The target was an SRPBCC family protein.

Target sequence: MVKIRLSARVPAPVEDVYRHVTAFGEDGLLDEKIVHERYSEDIRLDGAEYVYTEDTRIYEDDPPQIITWKCSFDYPNQRVMRAVDSNWSHRTDTFHPDRGFTHWTVMWEIQDNFFRSLIKYFAYKVGTHRSLRRQVINPVIKHFEKGFQ

Starting binder sequence: QRPLKRSKKPILFGEYLYKQLLTRTVGILELVDQYLGKEAYKEFRKRYPEAFNSAEAAMDAFEAAVAEVEANE

Predicted structure:
């Protein structure tokens, strides 16, 4: 099991950061506009959990690569995402208020045996934390920084 | 058949990790795409249609592609 953890201080209240990152709000509903911006397939509520499918194919003319996600929300402090058909990975987001800022932590869990077999192909790799921070963390920070300009 | 060649671009490990968190198969396919680039990826897809069916098949196909590239470099 490999764990990758990133943390950031976001200049916004925890409720705002949670809603932006997860699309889930105080009213117990997903924000339909954010959901459609991020997911390519239908989203449905199954009991207290949200279930959706994604076609994750790299190119449009590839064979489909379908995954089913299941999300559990604990507004405004935690979201857990896991693949329904896999036990190898899940993502946990946590959010804590910090004097008008939010301390946001993202943790991924990955099966390490498969990851180790791929190390030989990363002779040219860049820093993992820097790349993930750029793709996951920085857009959220930028979003809220623009809101205060 | 066109010979497979390595892309000149560096591998963006964060993008691989993001795809890997989706499924193992699509994570390996992301590595294939980054390692080969779009045109060689299309040739890979033609040669190894089974790579899209499971992570094991994707990995076997990727190793074969890497071996070909390294033999020609």
């Amino acid at each position: 099991m490999v764990k990758i953890r990133l943390s950031a201080r976001v200049p916004a209240p925890v409720e705002d950061v949670y809603r932006h990152v997860t699309a889930f709000g105080e009213d117990g509903l997903l924000d339909e506009k954010i959901v459609h911006e991020r997911y390519s397939e239908d989203i449905r509520l199954d009991g207290a959990e949200y279930v959706y499918t994604e076609d994750t194919r790299i190119y449009e003319d590839d064979p489909p690569q379908i995954i089913t996600w299941k999300c559990s929300f604990d507004y405004p402090n935690q979201r857990v995402m896991r693949a329904v058909d896999s036990n190898w990975s899940h993502r946990t987001d946590t959010f804590h208020p910090d004097r008008g800022f939010t301390h946001w932590t993202v943790m991924w869990e990955i099966q390490d045996n498969f990851f180790r077999s791929l190390i030989k192909y990363f002779a040219y790799k860049v820093g993992t934390h820097r790349s993930l921070r750029r793709q996951v963390i920085n857009p959220v920070i930028k979003h809220f920084e623009k809101g205060f300009q | 058949q066109r010979p497979l060649k390595r892309s000149k671009k560096p591998i963006l490990f964060g993008e691989y990790l993001y795809k890997q968190l989706l499924t193992r198969t699509v994570g390996i396919l992301e590595l294939v795409d980054q390692y080969l680039g779009k045109e060689a990826y299309k040739e890979f897809r033609k040669r190894y249609p089974e790579a899209f069916n499971s992570a094991e098949a994707a990995m076997d196909a990727f190793e074969a592609a890497v071996a070909e590239v390294e033999a020609n470099e």

Every structure and binding outcome described here is a prediction, with no experimental measurement behind it.

## Step 1: Positions 11 and 23

The starting binder, serving as the reference, received two loop swaps, p.Ile11Tyr and p.Thr23Glu. Ile11 had grazed target Phe122, and Thr23 had rested against target Ile67. The modelled interface deteriorated sharply, and the variant could not be placed reliably on the target. A charge beside nonpolar Ile67 may have been costly, but its effect could not be separated from the tyrosine's. Neither swap was kept.

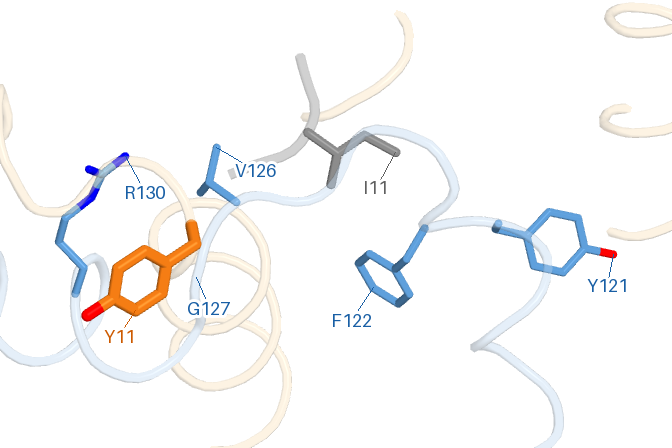
Binder p.Ile11Tyr overlaid on the reference pose, with the old side chain gray, the new one orange, and target residues including Tyr121 and Phe122 blue. Only one of the repeated predictions is pictured each time, with dashes for its possible hydrogen bonds; the discussion ignores those that don't recur across predictions.

## Step 2: Position 52

In binder helix 4, p.Phe52Leu replaced a residue that lay against target Asp62 and Pro63 and made a backbone hydrogen bond to target Gln65. The swap was predicted to impair binding severely and was dropped. No dependable pose emerged. Since leucine retains the backbone groups and is also hydrophobic, the broad aromatic ring probably mattered.

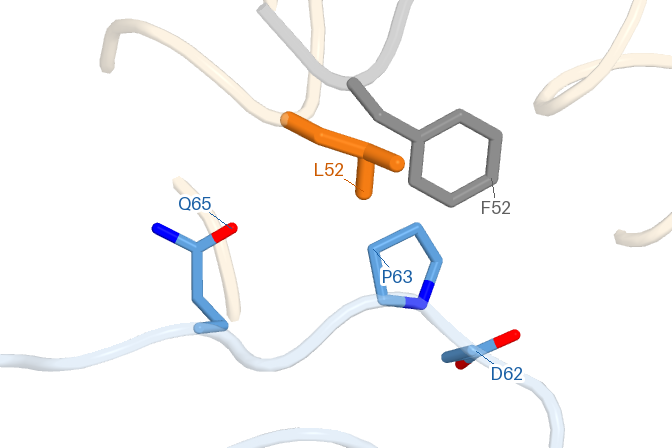
Binder p.Phe52Leu beside target Asp62, Pro63 and Gln65.

## Step 3: Positions 22 and 52

This step combined p.Leu22Trp in helix 1 with p.Phe52Arg. Leu22 had touched target Thr56, while Phe52 had met target Asp62, Pro63 and Gln65. The variant was inferior by the score, so the reference stood. Its placement was uncertain, leaving both the bulk of tryptophan and the exchange of a ring for a charge as possible causes.

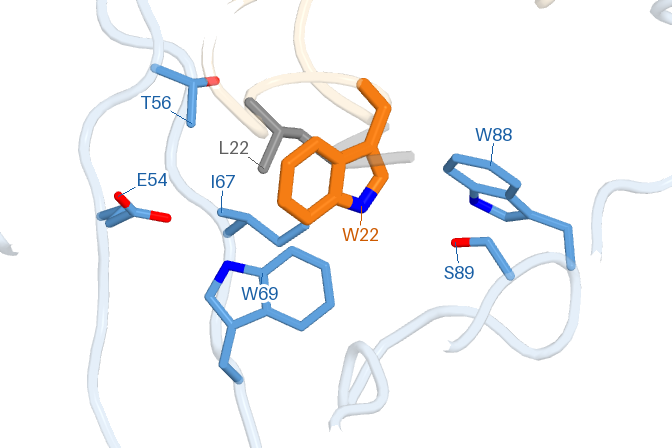
Binder p.Leu22Trp overlaid on the reference pose, near target Thr56, Ile67 and Trp69.

## Step 4: Positions 13 and 41

The swaps were p.Phe13Tyr in helix 1 and p.Tyr41Glu in helix 3. Phe13 had contacted target Phe122; Tyr41 had leaned on target Tyr59 and Asp62, hydrogen bonding to the latter. Far inferior by the score, the pair was discarded. No trustworthy pose was available, but glutamate near an aspartate would plausibly replace a hydrogen bond with repulsion. The added hydroxyl at position 13 may also have contributed.

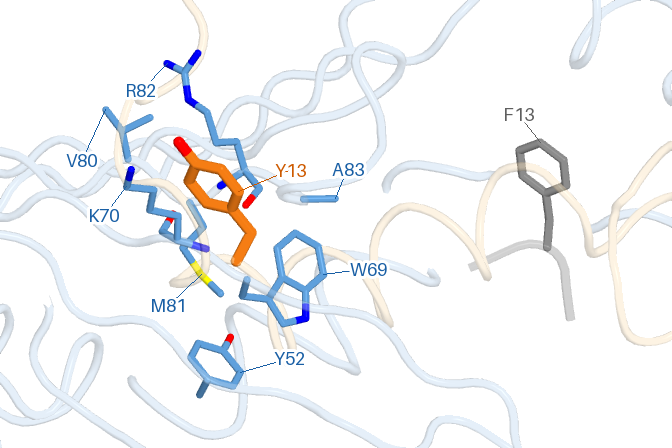
Binder p.Phe13Tyr overlaid on the reference pose, with target Tyr52, Trp69 and Arg82.

## Step 5: Position 31

The single swap p.Leu31Tyr altered a helix 2 residue with no persistent target contact. The modelled interface deteriorated greatly, and leucine stayed. The binding geometry was unresolved, so contacts offered no explanation. One possibility is that the larger ring disturbed the packing of the binder's own helices.

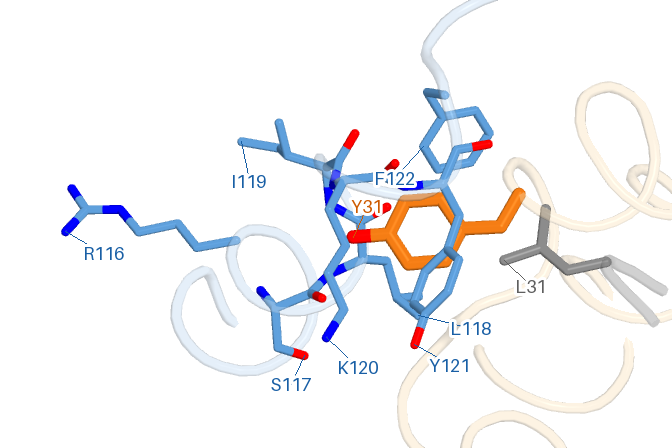
Binder p.Leu31Tyr overlaid on the reference pose, near target Leu118, Tyr121 and Phe122.

## Step 6: Positions 20 and 24

Here p.Gln20Ala, late in helix 1, accompanied p.Arg24Pro at the start of helix 2. Both original residues had lain against target Trp88 and Phe114. Together the swaps were predicted to improve binding, and the variant became the reference.

Pro24 kept both aromatic contacts, while Ala20 only brushed target Trp88 and Leu118. Proline restricts the backbone and often fits a helix's first turn, so it may have steadied this corner while offering a nonpolar face to the rings. Shedding two long, flexible side chains may also have helped, though neither swap was tested alone.

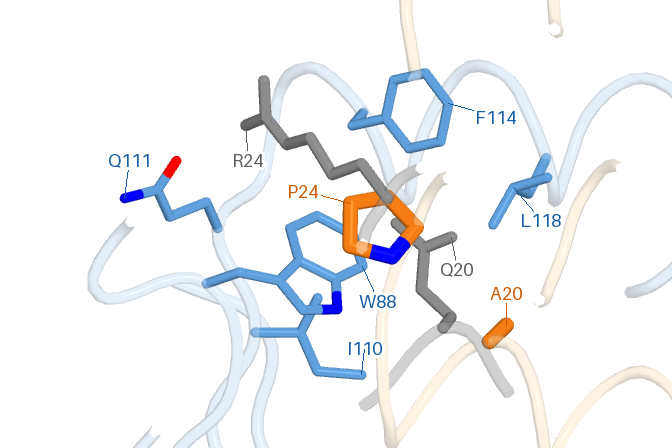
Binder p.Gln20Ala and p.Arg24Pro beside target Trp88, Phe114 and Leu118.

## Step 7: Positions 24 and 41

The new reference received p.Pro24Leu and p.Tyr41His. Pro24 had faced target Trp88 and Phe114, and Tyr41 had engaged target Tyr59 and Asp62. A large deterioration of the modelled interface followed, and both swaps were dropped. The variant had no reliable placement. Leucine lacks proline's rigidity, and histidine may be too short to reproduce tyrosine's hydrogen bond; either could have been responsible.

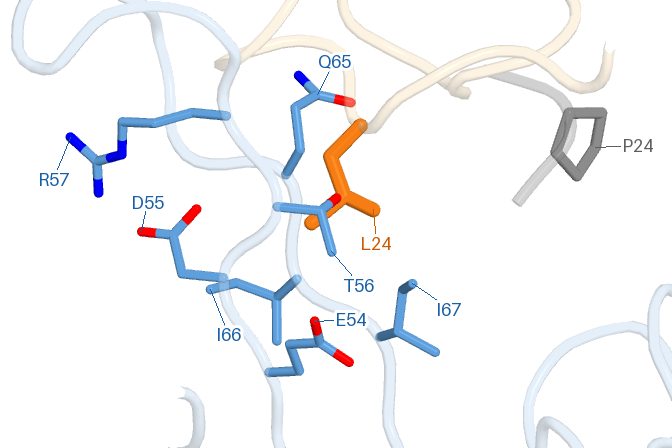
Binder p.Pro24Leu overlaid on the reference pose, near target Thr56, Gln65 and Ile67.

## Step 8: Position 23

In the loop joining helices 1 and 2, p.Thr23Asn replaced the threonine that touched target Ile67. The modelled interface improved greatly, and Asn23 joined Ala20 and Pro24 in the reference.

Asn23 sat against target Thr56 and hydrogen bonded to it. Its amide reaches farther than threonine's hydroxyl, which probably suited this polar partner. Elsewhere, binder Pro10 and Leu12 gained contact with target Tyr124, and binder Phe13 with target Phe115. Binder Leu17, Leu29 and Asp33 lost their respective contacts with target Thr128, Gln65 and Ile58, so the benefit may have involved a broader adjustment.

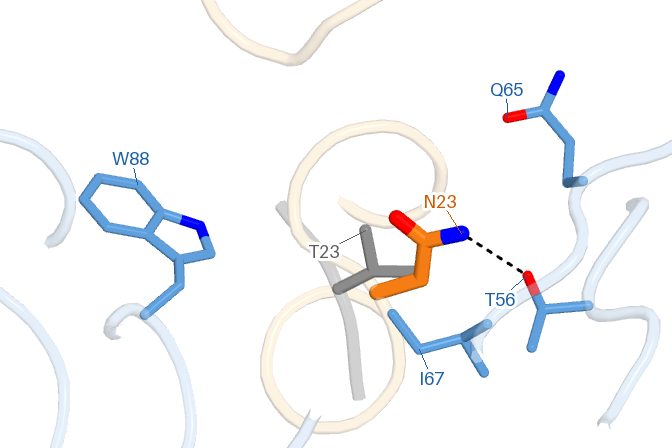
Binder p.Thr23Asn among target Thr56, Gln65, Ile67 and Trp88.

## Step 9: Position 23

With p.Asn23Ile, a branched hydrocarbon replaced the amide bonded to target Thr56. This was predicted to impair binding strongly, so asparagine remained. Ile23 touched target Ile67 and Trp69, but the hydrogen bond was gone, as were the recently acquired contacts with target Tyr124 and Phe115. Gains elsewhere, including binder Leu22 against target Trp108, did not compensate. The comparison suggested that a well-placed polar group mattered more here than hydrophobic surface. Threonine and isoleucine also both branch close to the backbone, which may have suited this turn poorly.

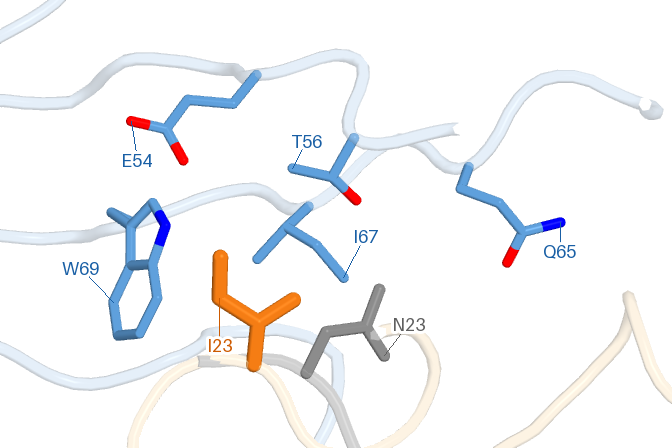
Binder p.Asn23Ile beside target Thr56, Ile67 and Trp69.

## Step 10: Positions 16 and 17

Neighbours in helix 1 changed through p.Tyr16His and p.Leu17Arg. Tyr16 had rested on target Leu118 and hydrogen bonded to its backbone; Leu17 had contacted target Ile4. The result was inferior by the score and was not retained.

The binder shifted its pose. His16 met target Tyr124 and hydrogen bonded to target Thr128, with backbone hydrogen bonds to target Ser131 and Gln135, while Arg17 lay against target Ile58. Putting a charge at a hydrophobic contact may have driven the move, although the histidine could share responsibility.

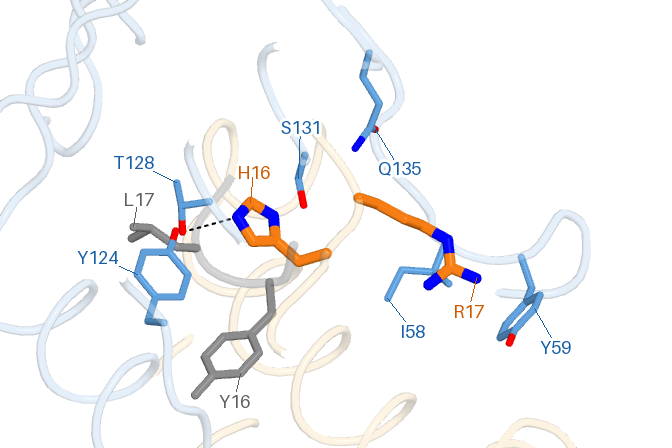
Binder p.Tyr16His and p.Leu17Arg with target Ile58, Tyr124 and Thr128, the old binder overlaid on the new pose.

## Step 11: Positions 10 and 24

Two prolines became aromatic residues through p.Pro10Trp and p.Pro24Phe. Pro10, in the loop before helix 1, had touched target Tyr124, and Pro24 had touched target Trp88 and Phe114. The modelled interface deteriorated markedly, leaving the reference unchanged. No convincing pose was obtained. Extra bulk or lost backbone restraint at either site could have been the cause.

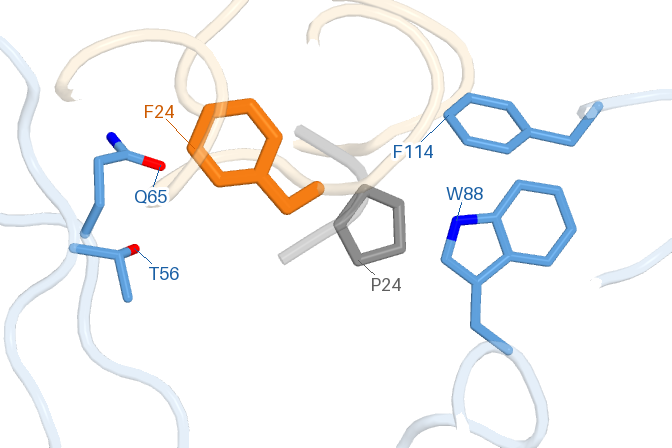
Binder p.Pro24Phe overlaid on the reference pose, near target Trp88 and Phe114.

## Step 12: Position 10

On its own, p.Pro10Ser put a small polar residue where proline had met target Tyr124. It was predicted to impair binding and was set aside. Ser10 found no lasting partner, binder Leu12 lost target Tyr124, and binder Glu15 lost its hydrogen bond to target Ser131. Proline had probably helped hold the neighbouring residues in position.

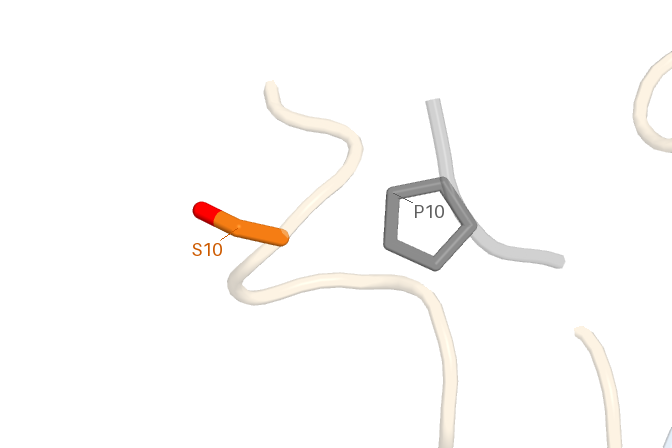
Binder p.Pro10Ser, with the old binder overlaid on the new pose and no target residue close enough to draw.

## Step 13: Positions 12 and 16

This step paired p.Leu12Asp, just before helix 1, with p.Tyr16Val. Leu12 had contacted target Tyr124, while Tyr16 had touched target Leu118 and bonded to its backbone. The variant was superior by the score, and both swaps entered the reference.

Asp12 hydrogen bonded to target Ser131, and Val16 settled against target Phe122. Binder Phe13, Leu17 and Leu21 gained target Lys125, Phe122 and Leu132, respectively. Binder Pro10 lost target Tyr124, and Phe13 lost target Phe115 and Leu118. A smaller side chain and a new polar anchor may have let helix 1 seat more snugly, but their separate contributions were unknown.

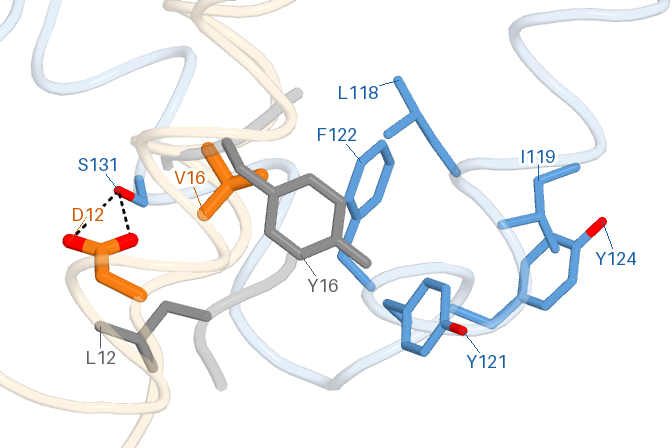
Binder p.Leu12Asp and p.Tyr16Val among target Leu118, Phe122, Tyr124 and Ser131.

## Step 14: Positions 25 and 31

Helix 2 received p.Thr25Asn and p.Leu31Val. Thr25 had made only glancing contact with target Gln65, and Leu31 had no regular target partner. The modelled interface deteriorated, so neither swap was carried forward. Asn25 hydrogen bonded to target Gln65 and Val31 reached target Phe122, but binder Leu17 lost its contact with that ring. This loss, or poorer helix formation by asparagine and valine, may have outweighed the gains.

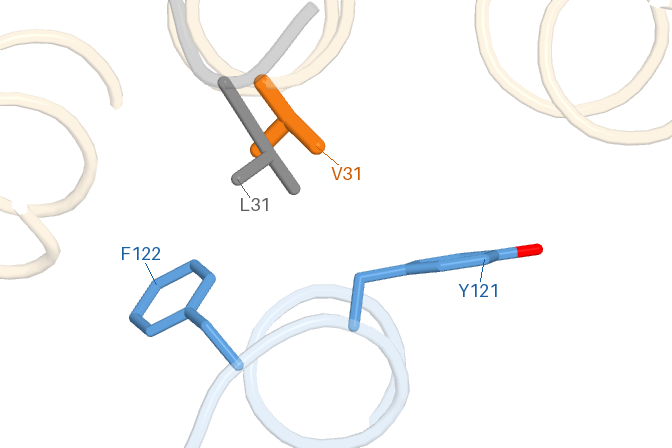
Binder p.Leu31Val beside target Tyr121 and Phe122.

## Step 15: Positions 21 and 62

Two positive charges came with p.Leu21Arg in helix 1 and p.Phe62Lys in helix 5. Leu21 had nestled among target Trp108, Ile110 and Leu132, with a backbone hydrogen bond to target Ser89. Binder Phe62 had no sustained target contact. The pair was far inferior by the score and was rejected. Its pose remained uncertain. Arginine probably suited the hydrophobic pocket poorly, while lysine may have disrupted the binder's own core.

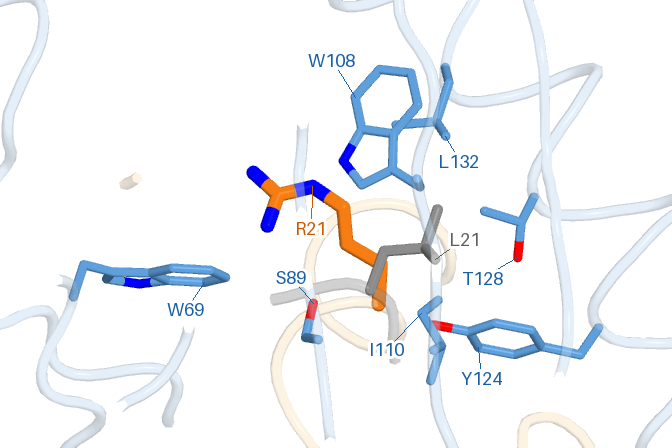
Binder p.Leu21Arg among target Ser89, Trp108, Ile110 and Leu132.

## Step 16: Position 13

In helix 1, p.Phe13Leu replaced the ring lying against target Phe122 and Lys125. The swap was predicted to impair binding, and phenylalanine was retained. Leu13 touched target Tyr121 instead. Although binder Pro24 regained target Phe114, binder Val16 lost target Phe122 and binder Met59 lost target Leu118. The flat ring seemingly supported packing along this target helix better than leucine could.

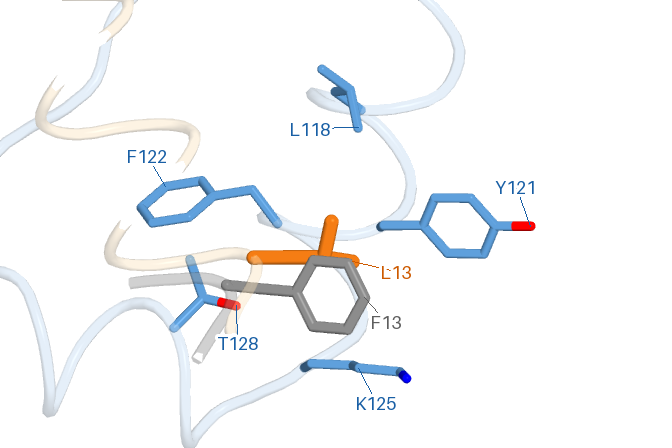
Binder p.Phe13Leu beside target Tyr121, Phe122 and Lys125.

## Step 17: Position 14

The swap p.Gly14Asn added a side chain in helix 1, where glycine had skimmed target Thr128, Ser131 and Leu132. By the score it was inferior, and the reference held. Asn14 hydrogen bonded to the backbone of target Thr128 and pressed against target Ser131. However, binder Asp12 lost its bond to that serine, and binder Phe13 and Leu17 lost target Lys125 and Phe122, respectively. Glycine probably allowed a close approach that asparagine obstructed.

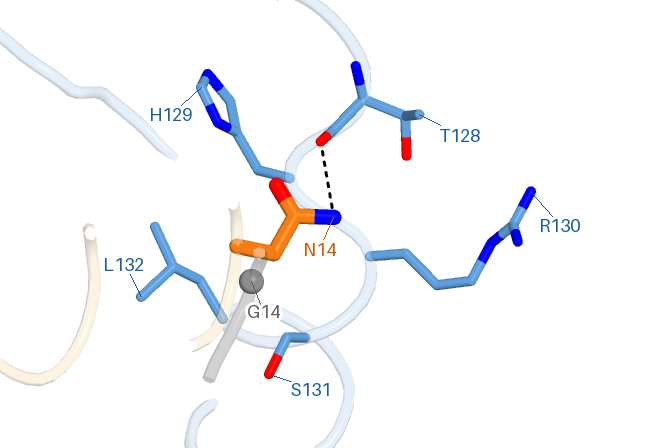
Binder p.Gly14Asn beside target Thr128, Ser131 and Leu132.

## Step 18: Positions 15 and 63

Two binder glutamates changed through p.Glu15His in helix 1 and p.Glu63Pro in helix 5. Glu15 had lightly touched target Ser131 and Gln135, whereas Glu63 had no stable target contact. Predicted binding was essentially unchanged, and the reference was kept. His15 rested against target Gln135, and binder Pro63 still lacked a partner. Both positions may have been tolerant, although opposing effects could have cancelled.

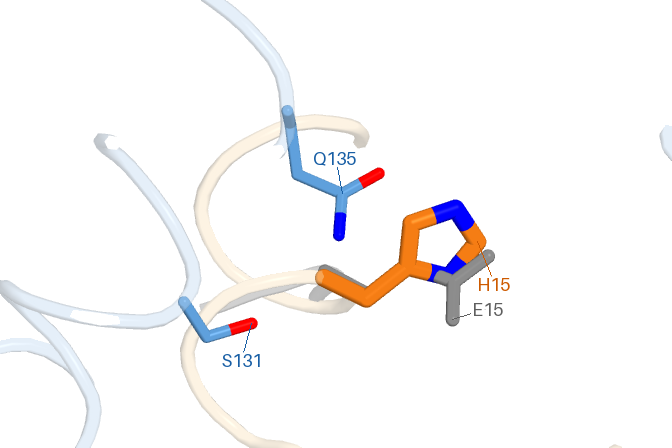
Binder p.Glu15His beside target Ser131 and Gln135.

## The resulting design and the target's preferences

The best design overall was the reference established in step 13, far superior to the start by the score and with a confidently modelled interface. It carried p.Leu12Asp, p.Tyr16Val, p.Gln20Ala, p.Thr23Asn and p.Arg24Pro.

Final binder sequence: QRPLKRSKKPIDFGEVLYKALLNPTVGILELVDQYLGKEAYKEFRKRYPEAFNSAEAAMDAFEAAVAEVEANE

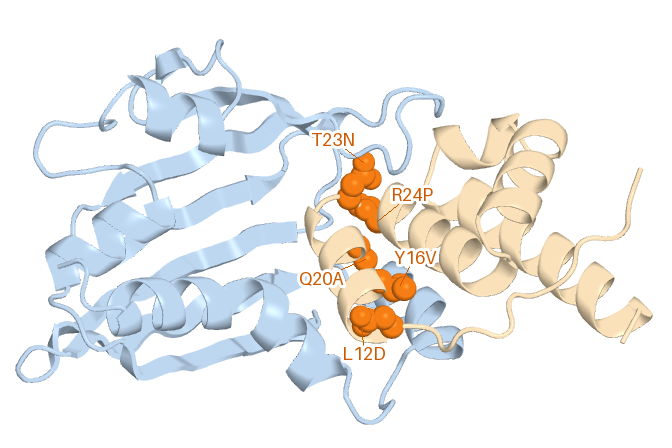
The whole final complex, with the target pale blue, the binder pale orange and side chains differing from the start shown as orange spheres.

The predictions favored a hydrophobic face on binder helix 1. Aromatic Phe13, compact Val16 and Leu17 gathered around target Phe122, binder Tyr18 met target Leu132 and Val136, and binder Leu21 sat among target Trp108, Ile110 and Leu132. Nearby, the binder fared best with rigid Pro10, minimal Gly14, the jointly introduced Ala20 and Pro24, and Asp12, which arrived with Val16 and bonded to target Ser131. The clearest single gain came from binder Asn23, hydrogen bonded to target Thr56.

Along the target loop from Tyr59 to Gln65, the favored design kept aromatic binder residues Tyr41 and Phe52, while binder Arg45, never varied, formed salt bridges with target Asp61 and Asp62.

The predictions argued against leucine at binder positions 13 and 52, serine at 10, asparagine at 14, isoleucine at 23 and tyrosine at 31. Paired swaps also suggested, less firmly, avoiding charges at 17 and 21, bulky residues at 24 and loss of the tyrosine at 41. An added hydrogen bond was not enough by itself, as several inferior variants gained one while giving up packing elsewhere.